Mutating a nanobody against a bacterial acyl-CoA thioesterase

Target, acyl-CoA thioesterase: MLGGHVMHLVDLCGAIAAMRHARCSVVTASVDQMTFLHPIRIGELVLLKSQVNRVFRTSMEVGVKVWVENLHSGHMRHTSSAYLTFVALDRAGNRVLLHPVVPETDEEKRRFSEAAERRAYRLAFKEKTKTDSGQTA

Starting nanobody, numbered sequentially along the chain: EVQLVESGGGVVQPGGSLRLSCAASGSISIEKLNAWYRQAPGKQRELVALILASDRIESADSVKGRFTISRVNAKDTVYLQMNSLRPEDTALYYCYMVNYPGQDPGQYWGQGTLVTVSS

Backbone model:
């Protein structure tokens, strides 16, 4: 399976989680880094799990974990995680305010906190590029 | 709402040290990013160092080993310890914060404190 095909599936899997939360159209605004520790081989089962980690008013971060199962041995391994930002849009193309997620388990709380860190980091670099993109007096 | 006030800037000789302080007031969340940026005359603003809510730190390559960001949450104060200062460190230094008291991140800038490194 080619890496581009997995990335497409990751985006689709993430979009499904985002749409289920928003109950409206979503668009992918960004994809953070994604690396595969190992190639996915012919005959292996690819499993994708997604969850909404945190809402940021009209956007949300969705995490997607990629697992591979060797069908002969039954051994599963985690091969990648992706973090995507989706924006919710109404029928007119306007941004939609989203209900927050409420993390309950320790793992959900960790994902919730880490999503804020990734968001803050992206915002910091956006401010830098804002001056670089020709914002003139 | 958050207000940021920098202090500690001044004139120093090459090789000298300064410590910048940034006092934050207002509704400050435990979930925050603090950073120092600088802008030299005629240059673009650049990130100097940041500290995440997890206390993870990142610094620009140009200041690694010389500048250290730190934070005292009980005082809502962020510091930049600047050692081995060089003329090229001359700039207006800005305190910056991303603050998450709820769903809406707030971004805040101080007014800046001038650091001049000259012989």
């Amino acid at each position: 399976m080619l890496g581009g095909h997995v990335m497409h599936l990751v985006d689709l899997c993430g979009a499904i989680a985002a749409m289920r939360h928003a109950r409206c159209s979503v668009v992918t605004a960004s994809v953070d880094q994604m690396t595969f520790l190992h190639p996915i081989r012919i005959g292996e089962l690819v499993l994708l799990k997604s969850q909404v980690n945190r809402v940021f008013r009209t956007s949300m971060e969705v995490g997607v974990k990629v697992w591979v199962e060797n069908l002969h041995s039954g051994h599963m391994r985690h091969t990648s995680s992706a973090y995507l930002t989706f924006v919710a849009l109404d029928r007119a193309g306007n941004r939609v305010l989203l209900h927050p997620v409420v993390p309950e388990t320790d793992e959900e709380k960790r994902r919730f906190s880490e999503a804020a860190e990734r968001r803050a980091y992206r915002l910091a670099f956006k401010e830098k590029t804002k001056t670089d993109s020709g914002q003139t007096a | 709402e958050v207000q940021l006030v920098e202090s500690g800037g001044g004139v120093v000789q090459p090789g000298g040290s300064l410590r910048l302080s940034c006092a934050a007031s207002g509704s400050i969340s435990i979930e925050k990013l603090n950073a120092w940026y600088r802008q030299a005359p005629g240059k673009q603003r650049e990130l100097v160092a940041l500290i995440l809510a997890s206390d993870r730190i990142e610094s620009a390559d140009s200041v690694k080993g010389r500048f250290t960001i730190s934070r005292v949450n009980a005082k809502d104060t962020v510091y930049l310890q600047m050692n081995s200062l060089r003329p090229e460190d001359t700039a207006l230094y800005y305190c910056y914060m991303v603050n998450y008291p709820g769903q809406d991140p707030g971004q805040y800038w101080g007014q800046g404190t001038l650091v001049t490194v000259s012989s």

All structures and binding outcomes here were predicted by computer, and none was measured.

1. The Leu33Phe/Asp104Gly form of the binder was predicted to grip the target far less tightly than the starting design, the first template. Leu33 in CDR1 had rested on target Ala120, and Asp104 in CDR3 had formed a salt bridge with target Arg57. The variant had no reliable pose, so the added bulk and the lost charge were both suspects.

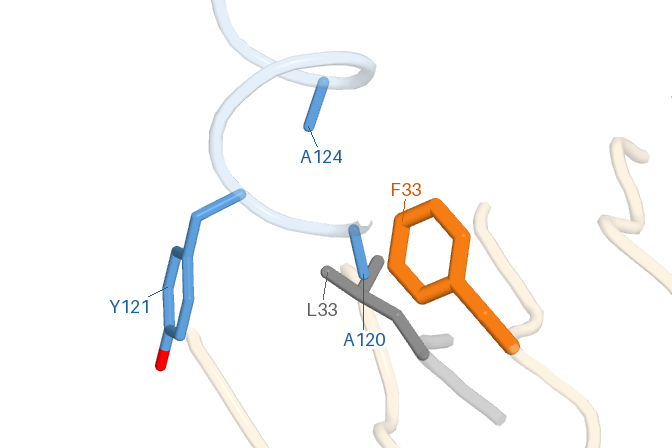
Leu33Phe near target Ala120, Tyr121 and Ala124, with the old side chain gray, the new one orange and target residues blue. Each close-up shows one of several predicted models, with close polar atoms joined by dashes; the text counts only contacts that most of the models share.

2. With Glu31Trp/Leu33Ile/Ser54Tyr engineered in, the binder was expected to be a much looser partner. Glu31 in CDR1 had paired with target Arg54, while Ser54 in CDR2 had hydrogen-bonded to target Glu117. Large rings replaced both polar residues, and position 33 changed shape. No convincing complex emerged, and the blame could not be divided.

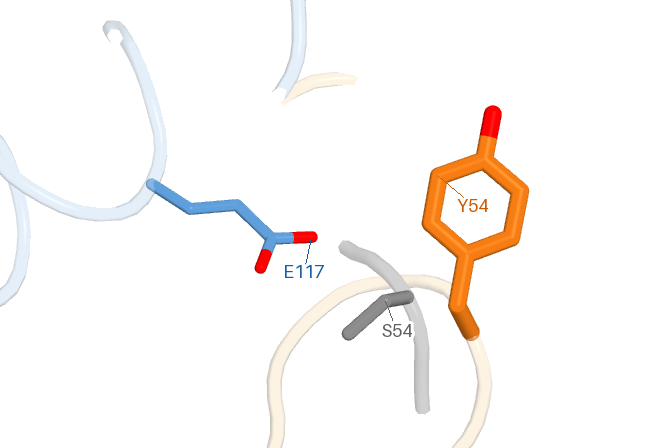
Ser54Tyr beside target Glu117, with the variant overlaid on the template's pose.

3. For predicted binding, Leu33Phe alone was strongly detrimental, leaving the binder's placement uncertain. Leucine had fitted against Ala120 on a target helix, where a rigid phenyl ring probably lacked room. This mutation was enough to account for variant 1.

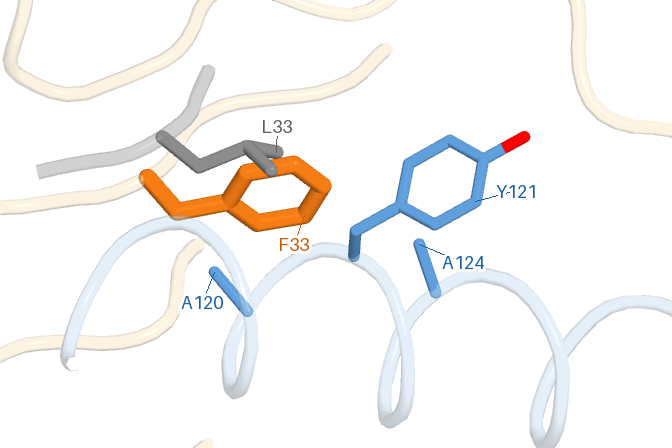
Leu33Phe beside target Ala120, Tyr121 and Ala124.

4. What Glu58Tyr did to modelled binding was improve it. Glu58 in CDR2 had packed against target Tyr121 and hydrogen-bonded to it, whereas Tyr58 made no lasting contact with the target. The contacts therefore did not explain the gain. This variant became the template.

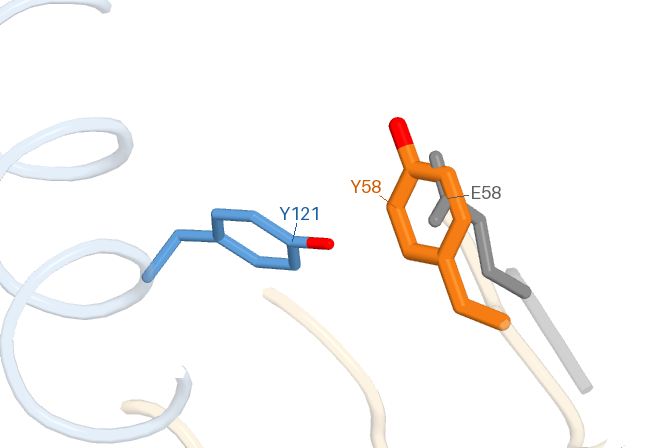
Glu58Tyr near target Tyr121.

5. The Leu33Phe/Ser54Ala mutant looked like a large step backward in the predictions, with no dependable pose. Leu33 had lain against target Ala120 and Ala124, and alanine lacked the hydroxyl that Ser54 had offered target Glu117. Since Leu33Phe had already been damaging alone, the cost of Ser54Ala remained unknown.

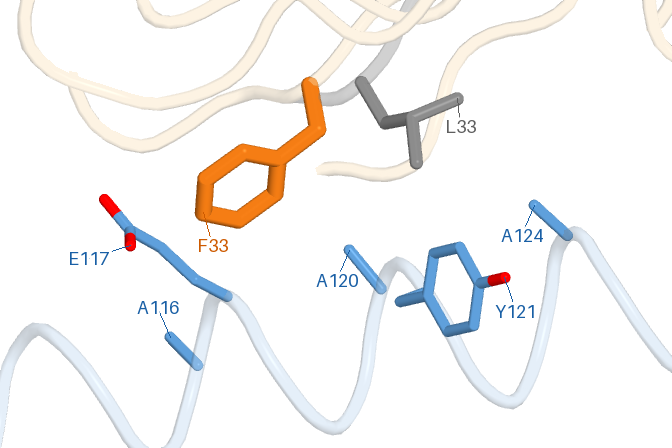
Leu33Phe among target Ala116, Glu117, Ala120, Tyr121 and Ala124.

6. In the modelled complex, Glu31Tyr/Leu52Asn bound far less favorably than the template. Glu31 had bridged to target Arg54 and touched Ala116, and Leu52 in CDR2 had covered target Glu117 and Tyr121. Losing either the charge or the hydrophobic cover might have been why no clear binding mode appeared.

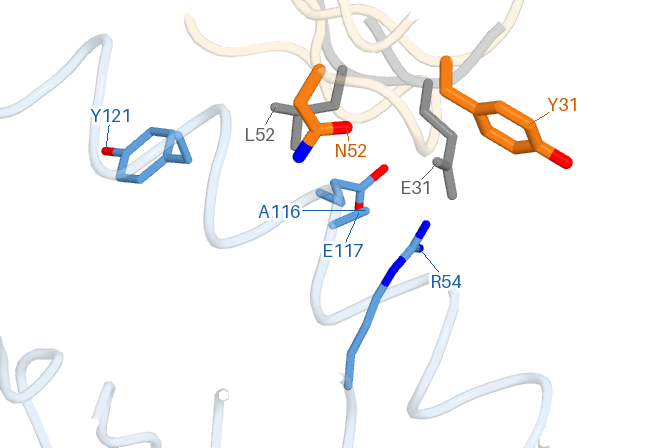
Glu31Tyr/Leu52Asn overlaid on the template's pose, with target Arg54, Ala116, Glu117 and Tyr121.

7. The Tyr58Glu/Tyr100Ile/Pro105Val form was predicted to hold the target more tightly. Glu58 regained its hydrogen bond to target Tyr121. In CDR3, Tyr100 had touched target Phe56 and Ala116, and Ile100 also reached Arg119 and Ala120. Pro105 had rested on target Arg119 and Leu123, whereas Val105 met Phe56. Nearby, the binder's Gly102 gained a backbone hydrogen bond to target Arg54, and Gln103 settled on target Val55 and Pro100, although Asp104 lost its packing against target Arg57. The two branched hydrophobic residues may have seated the loop better, but no single mutation could be credited. All three were carried into the new template.

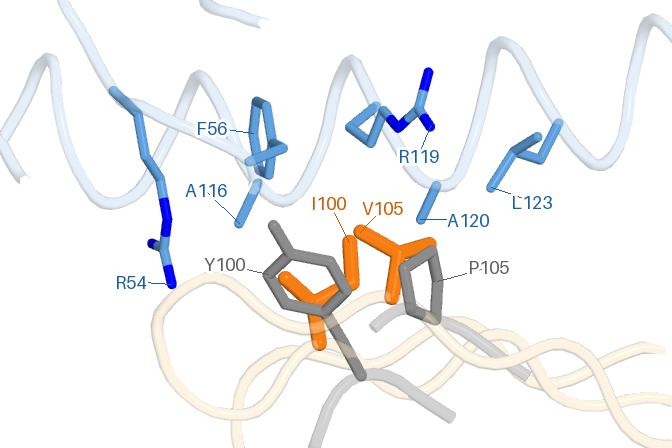
Tyr100Ile/Pro105Val with target Arg54, Phe56, Ala116, Arg119, Ala120 and Leu123.

8. Adding Leu50Tyr/Gly102Ile/Asp104Gly made the binder a far looser partner in the model, without a trustworthy pose. Leu50 in CDR2 had leaned on target Tyr121, Gly102 had hydrogen-bonded to target Arg54, and Asp104 had paired with target Arg57. Crowding, altered loop geometry or the missing salt bridge could each have contributed.

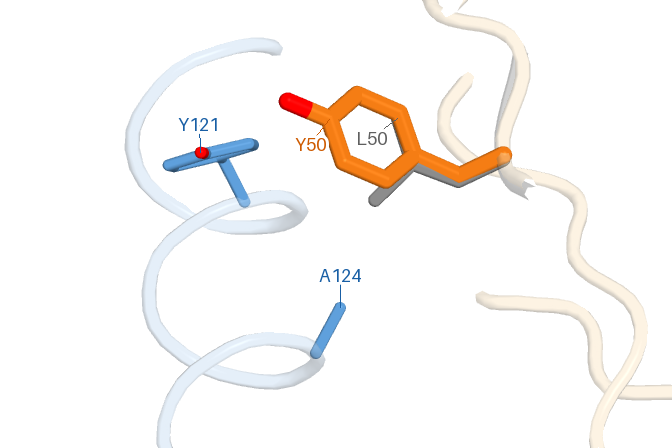
Leu50Tyr near target Tyr121 and Ala124, overlaid on the template's pose.

9. For computed binding, Val105Arg was detrimental. Valine had packed against target Phe56, but arginine reached to target Thr136, touching it and forming a hydrogen bond. Meanwhile, the binder's Ile100, Gly102 and Gln103 lost their contacts with target Phe56, Arg54 and Val55, respectively. The long, charged side chain apparently unseated the loop, costing more than its new bond returned.

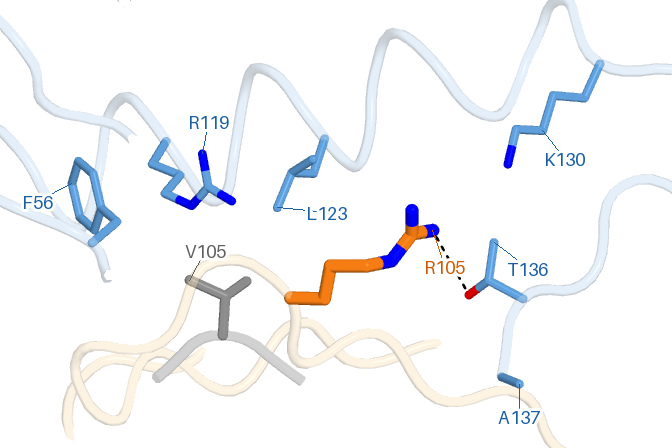
Val105Arg with target Phe56, Arg119, Leu123, Lys130, Thr136 and Ala137.

10. Relative to the template, Leu52Glu sharply reduced predicted binding and left the pose unresolved. Leucine had packed against target Glu117 and Tyr121. Glutamate probably spoiled that close nonpolar fit, as asparagine may have done in variant 6, and also risked repelling target Glu117.

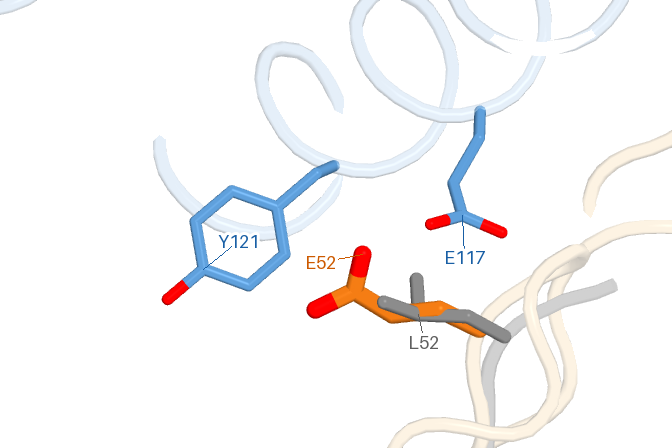
Leu52Glu beside target Glu117 and Tyr121, overlaid on the template's pose.

11. The Glu31Asp/Glu58Tyr mutant looked like an improvement in the model. The shorter Asp31 kept both the salt bridge to target Arg54 and the contact with target Ala116. Tyr58 again gave up the hydrogen bond to target Tyr121 without a steady replacement. Variant 4 suggested that tyrosine contributed, but the contacts offered no explanation and Asp31 was not isolated. This variant became the template.

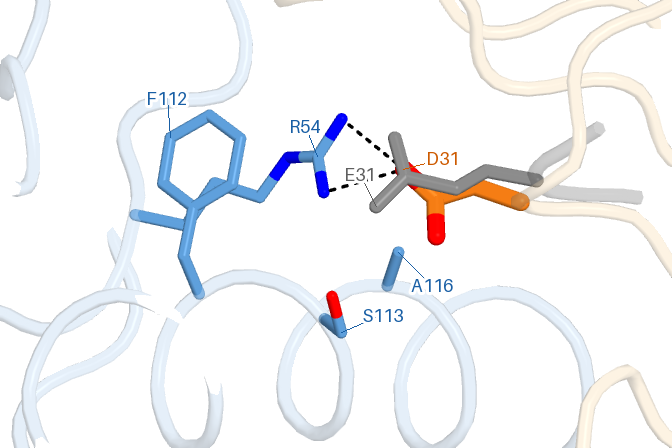
Glu31Asp with target Arg54, Phe112, Ser113 and Ala116.

12. In the computed complex, Leu50Gly/Leu52Ile bound much less favorably than the template, and its position was uncertain. Both leucines had rested on target Tyr121, with Leu52 also touching Glu117. Glycine removed one side chain and isoleucine moved the branch point of the other, possibly leaving the target's ring poorly covered.

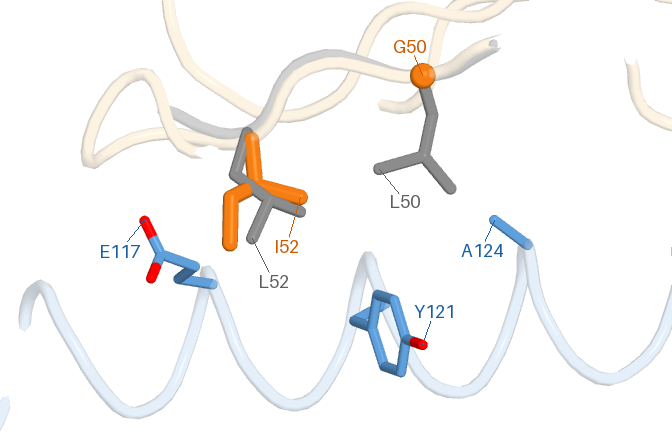
Leu50Gly/Leu52Ile overlaid on the template's pose, with target Glu117, Tyr121 and Ala124.

13. The Leu50Gly/Gly102Phe/Gln103Val form was predicted to grip about as tightly as the template, which was retained. Gly50 only grazed target Phe125, and both it and Leu52 lost contact with target Tyr121. Phe102 kept the backbone bond to target Arg54 and added packing on Pro100 and Phe112, while Val103 touched target Arg57 as well as Val55 and Pro100. The binder's Leu47 and Tyr58 gained target Phe125, but Tyr96 and Trp109 lost target Glu127. Gains and losses may have cancelled. Gly50 was tolerable in this setting, which cast suspicion on Leu52Ile in variant 12.

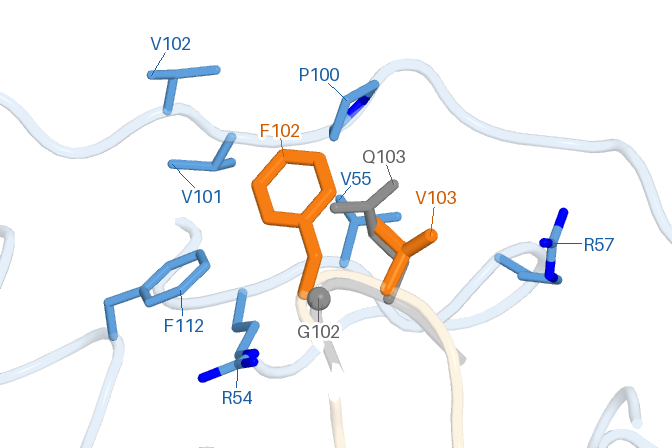
Gly102Phe/Gln103Val with target Arg54, Val55, Arg57, Pro100, Val101, Val102 and Phe112.

14. With Lys32Arg/Tyr58Glu/Ile100Phe engineered in, the binder was expected to be an essentially unchanged partner, and the template was kept. Neither residue at CDR1 position 32 steadily touched the target, and Glu58 recovered its bond to target Tyr121. Phe100 packed on the same target residues as isoleucine but lost the backbone bond to target Arg54, as did Gly102. Val105 left target Phe56, while Gln103 and Asp104 gained contacts with target Arg57. CDR3 seemed to have exchanged one anchor for another.

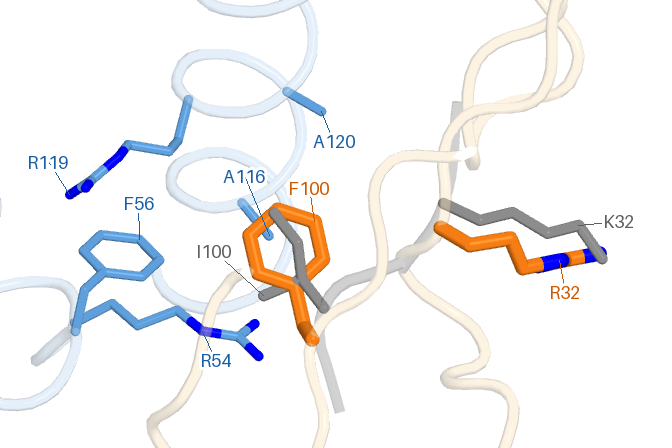
Lys32Arg/Ile100Phe with target Arg54, Phe56, Ala116, Arg119 and Ala120.

15. For predicted binding, Asp31Ser was detrimental. Aspartate had paired with target Arg54 and touched Ala116, whereas serine made no steady contact. The binder's Val98, Ile100 and Val105 lost packing on target Leu123, Ala120 and Phe56, respectively. New contacts from Lys32 to target Ala116, and from Leu47 and Tyr58 to target Phe125, did not compensate. The negative charge probably helped hold the binder in register.

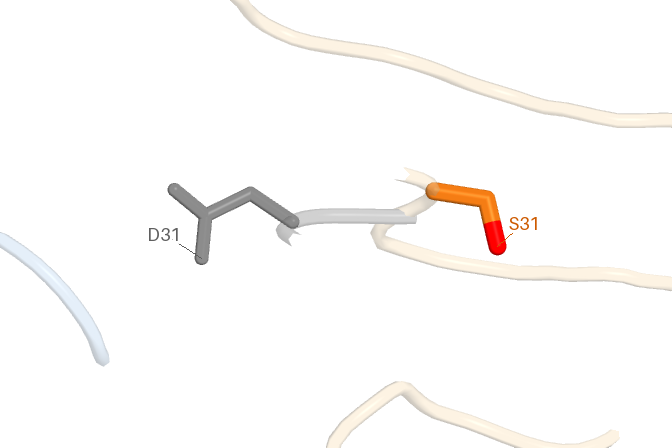
Asp31Ser, with the template binder overlaid on the variant's pose and no target residue near enough to draw.

The best design was variant 11, carrying Glu31Asp/Glu58Tyr/Tyr100Ile/Pro105Val relative to the start. It had a confidently modelled interface and was predicted to bind far better than the starting nanobody.

Final sequence: EVQLVESGGGVVQPGGSLRLSCAASGSISIDKLNAWYRQAPGKQRELVALILASDRIYSADSVKGRFTISRVNAKDTVYLQMNSLRPEDTALYYCYMVNIPGQDVGQYWGQGTLVTVSS

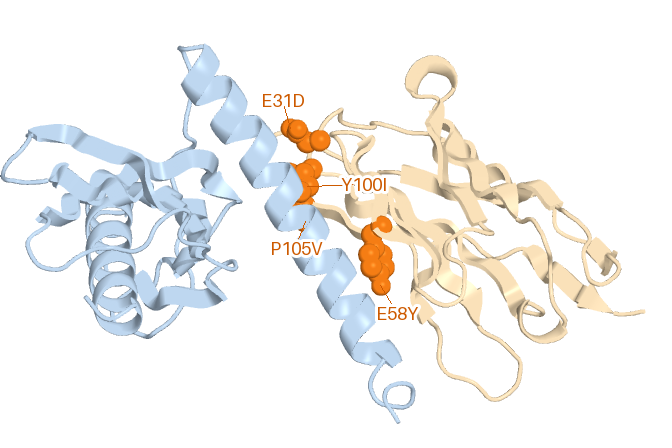
The final complex, with the target pale blue, the binder pale orange and the side chains that differ from the start as orange spheres.

The predictions favored a binder that laid closely fitting hydrophobic side chains along the target helix from Ala116 to Ala124. Leu33 and Leu52 appeared especially sensitive to replacement, and were joined on that helix by Leu50, Tyr96 and Val98. In CDR3, Ile100 and Val105 gathered around target Phe56, although phenylalanine at 100 was tolerated alongside other mutations. Tyrosine was favored at 58 for reasons the contacts left open.

Around this core, the favored designs matched the target's charges. An acidic residue at 31 met target Arg54, Asp104 met target Arg57, and Ser54 and Arg56 met target Glu117. Of these positions, only 31 was mutated alone. The predictions argued against phenylalanine at 33, glutamate at 52, arginine at 105 and loss of the negative charge at 31.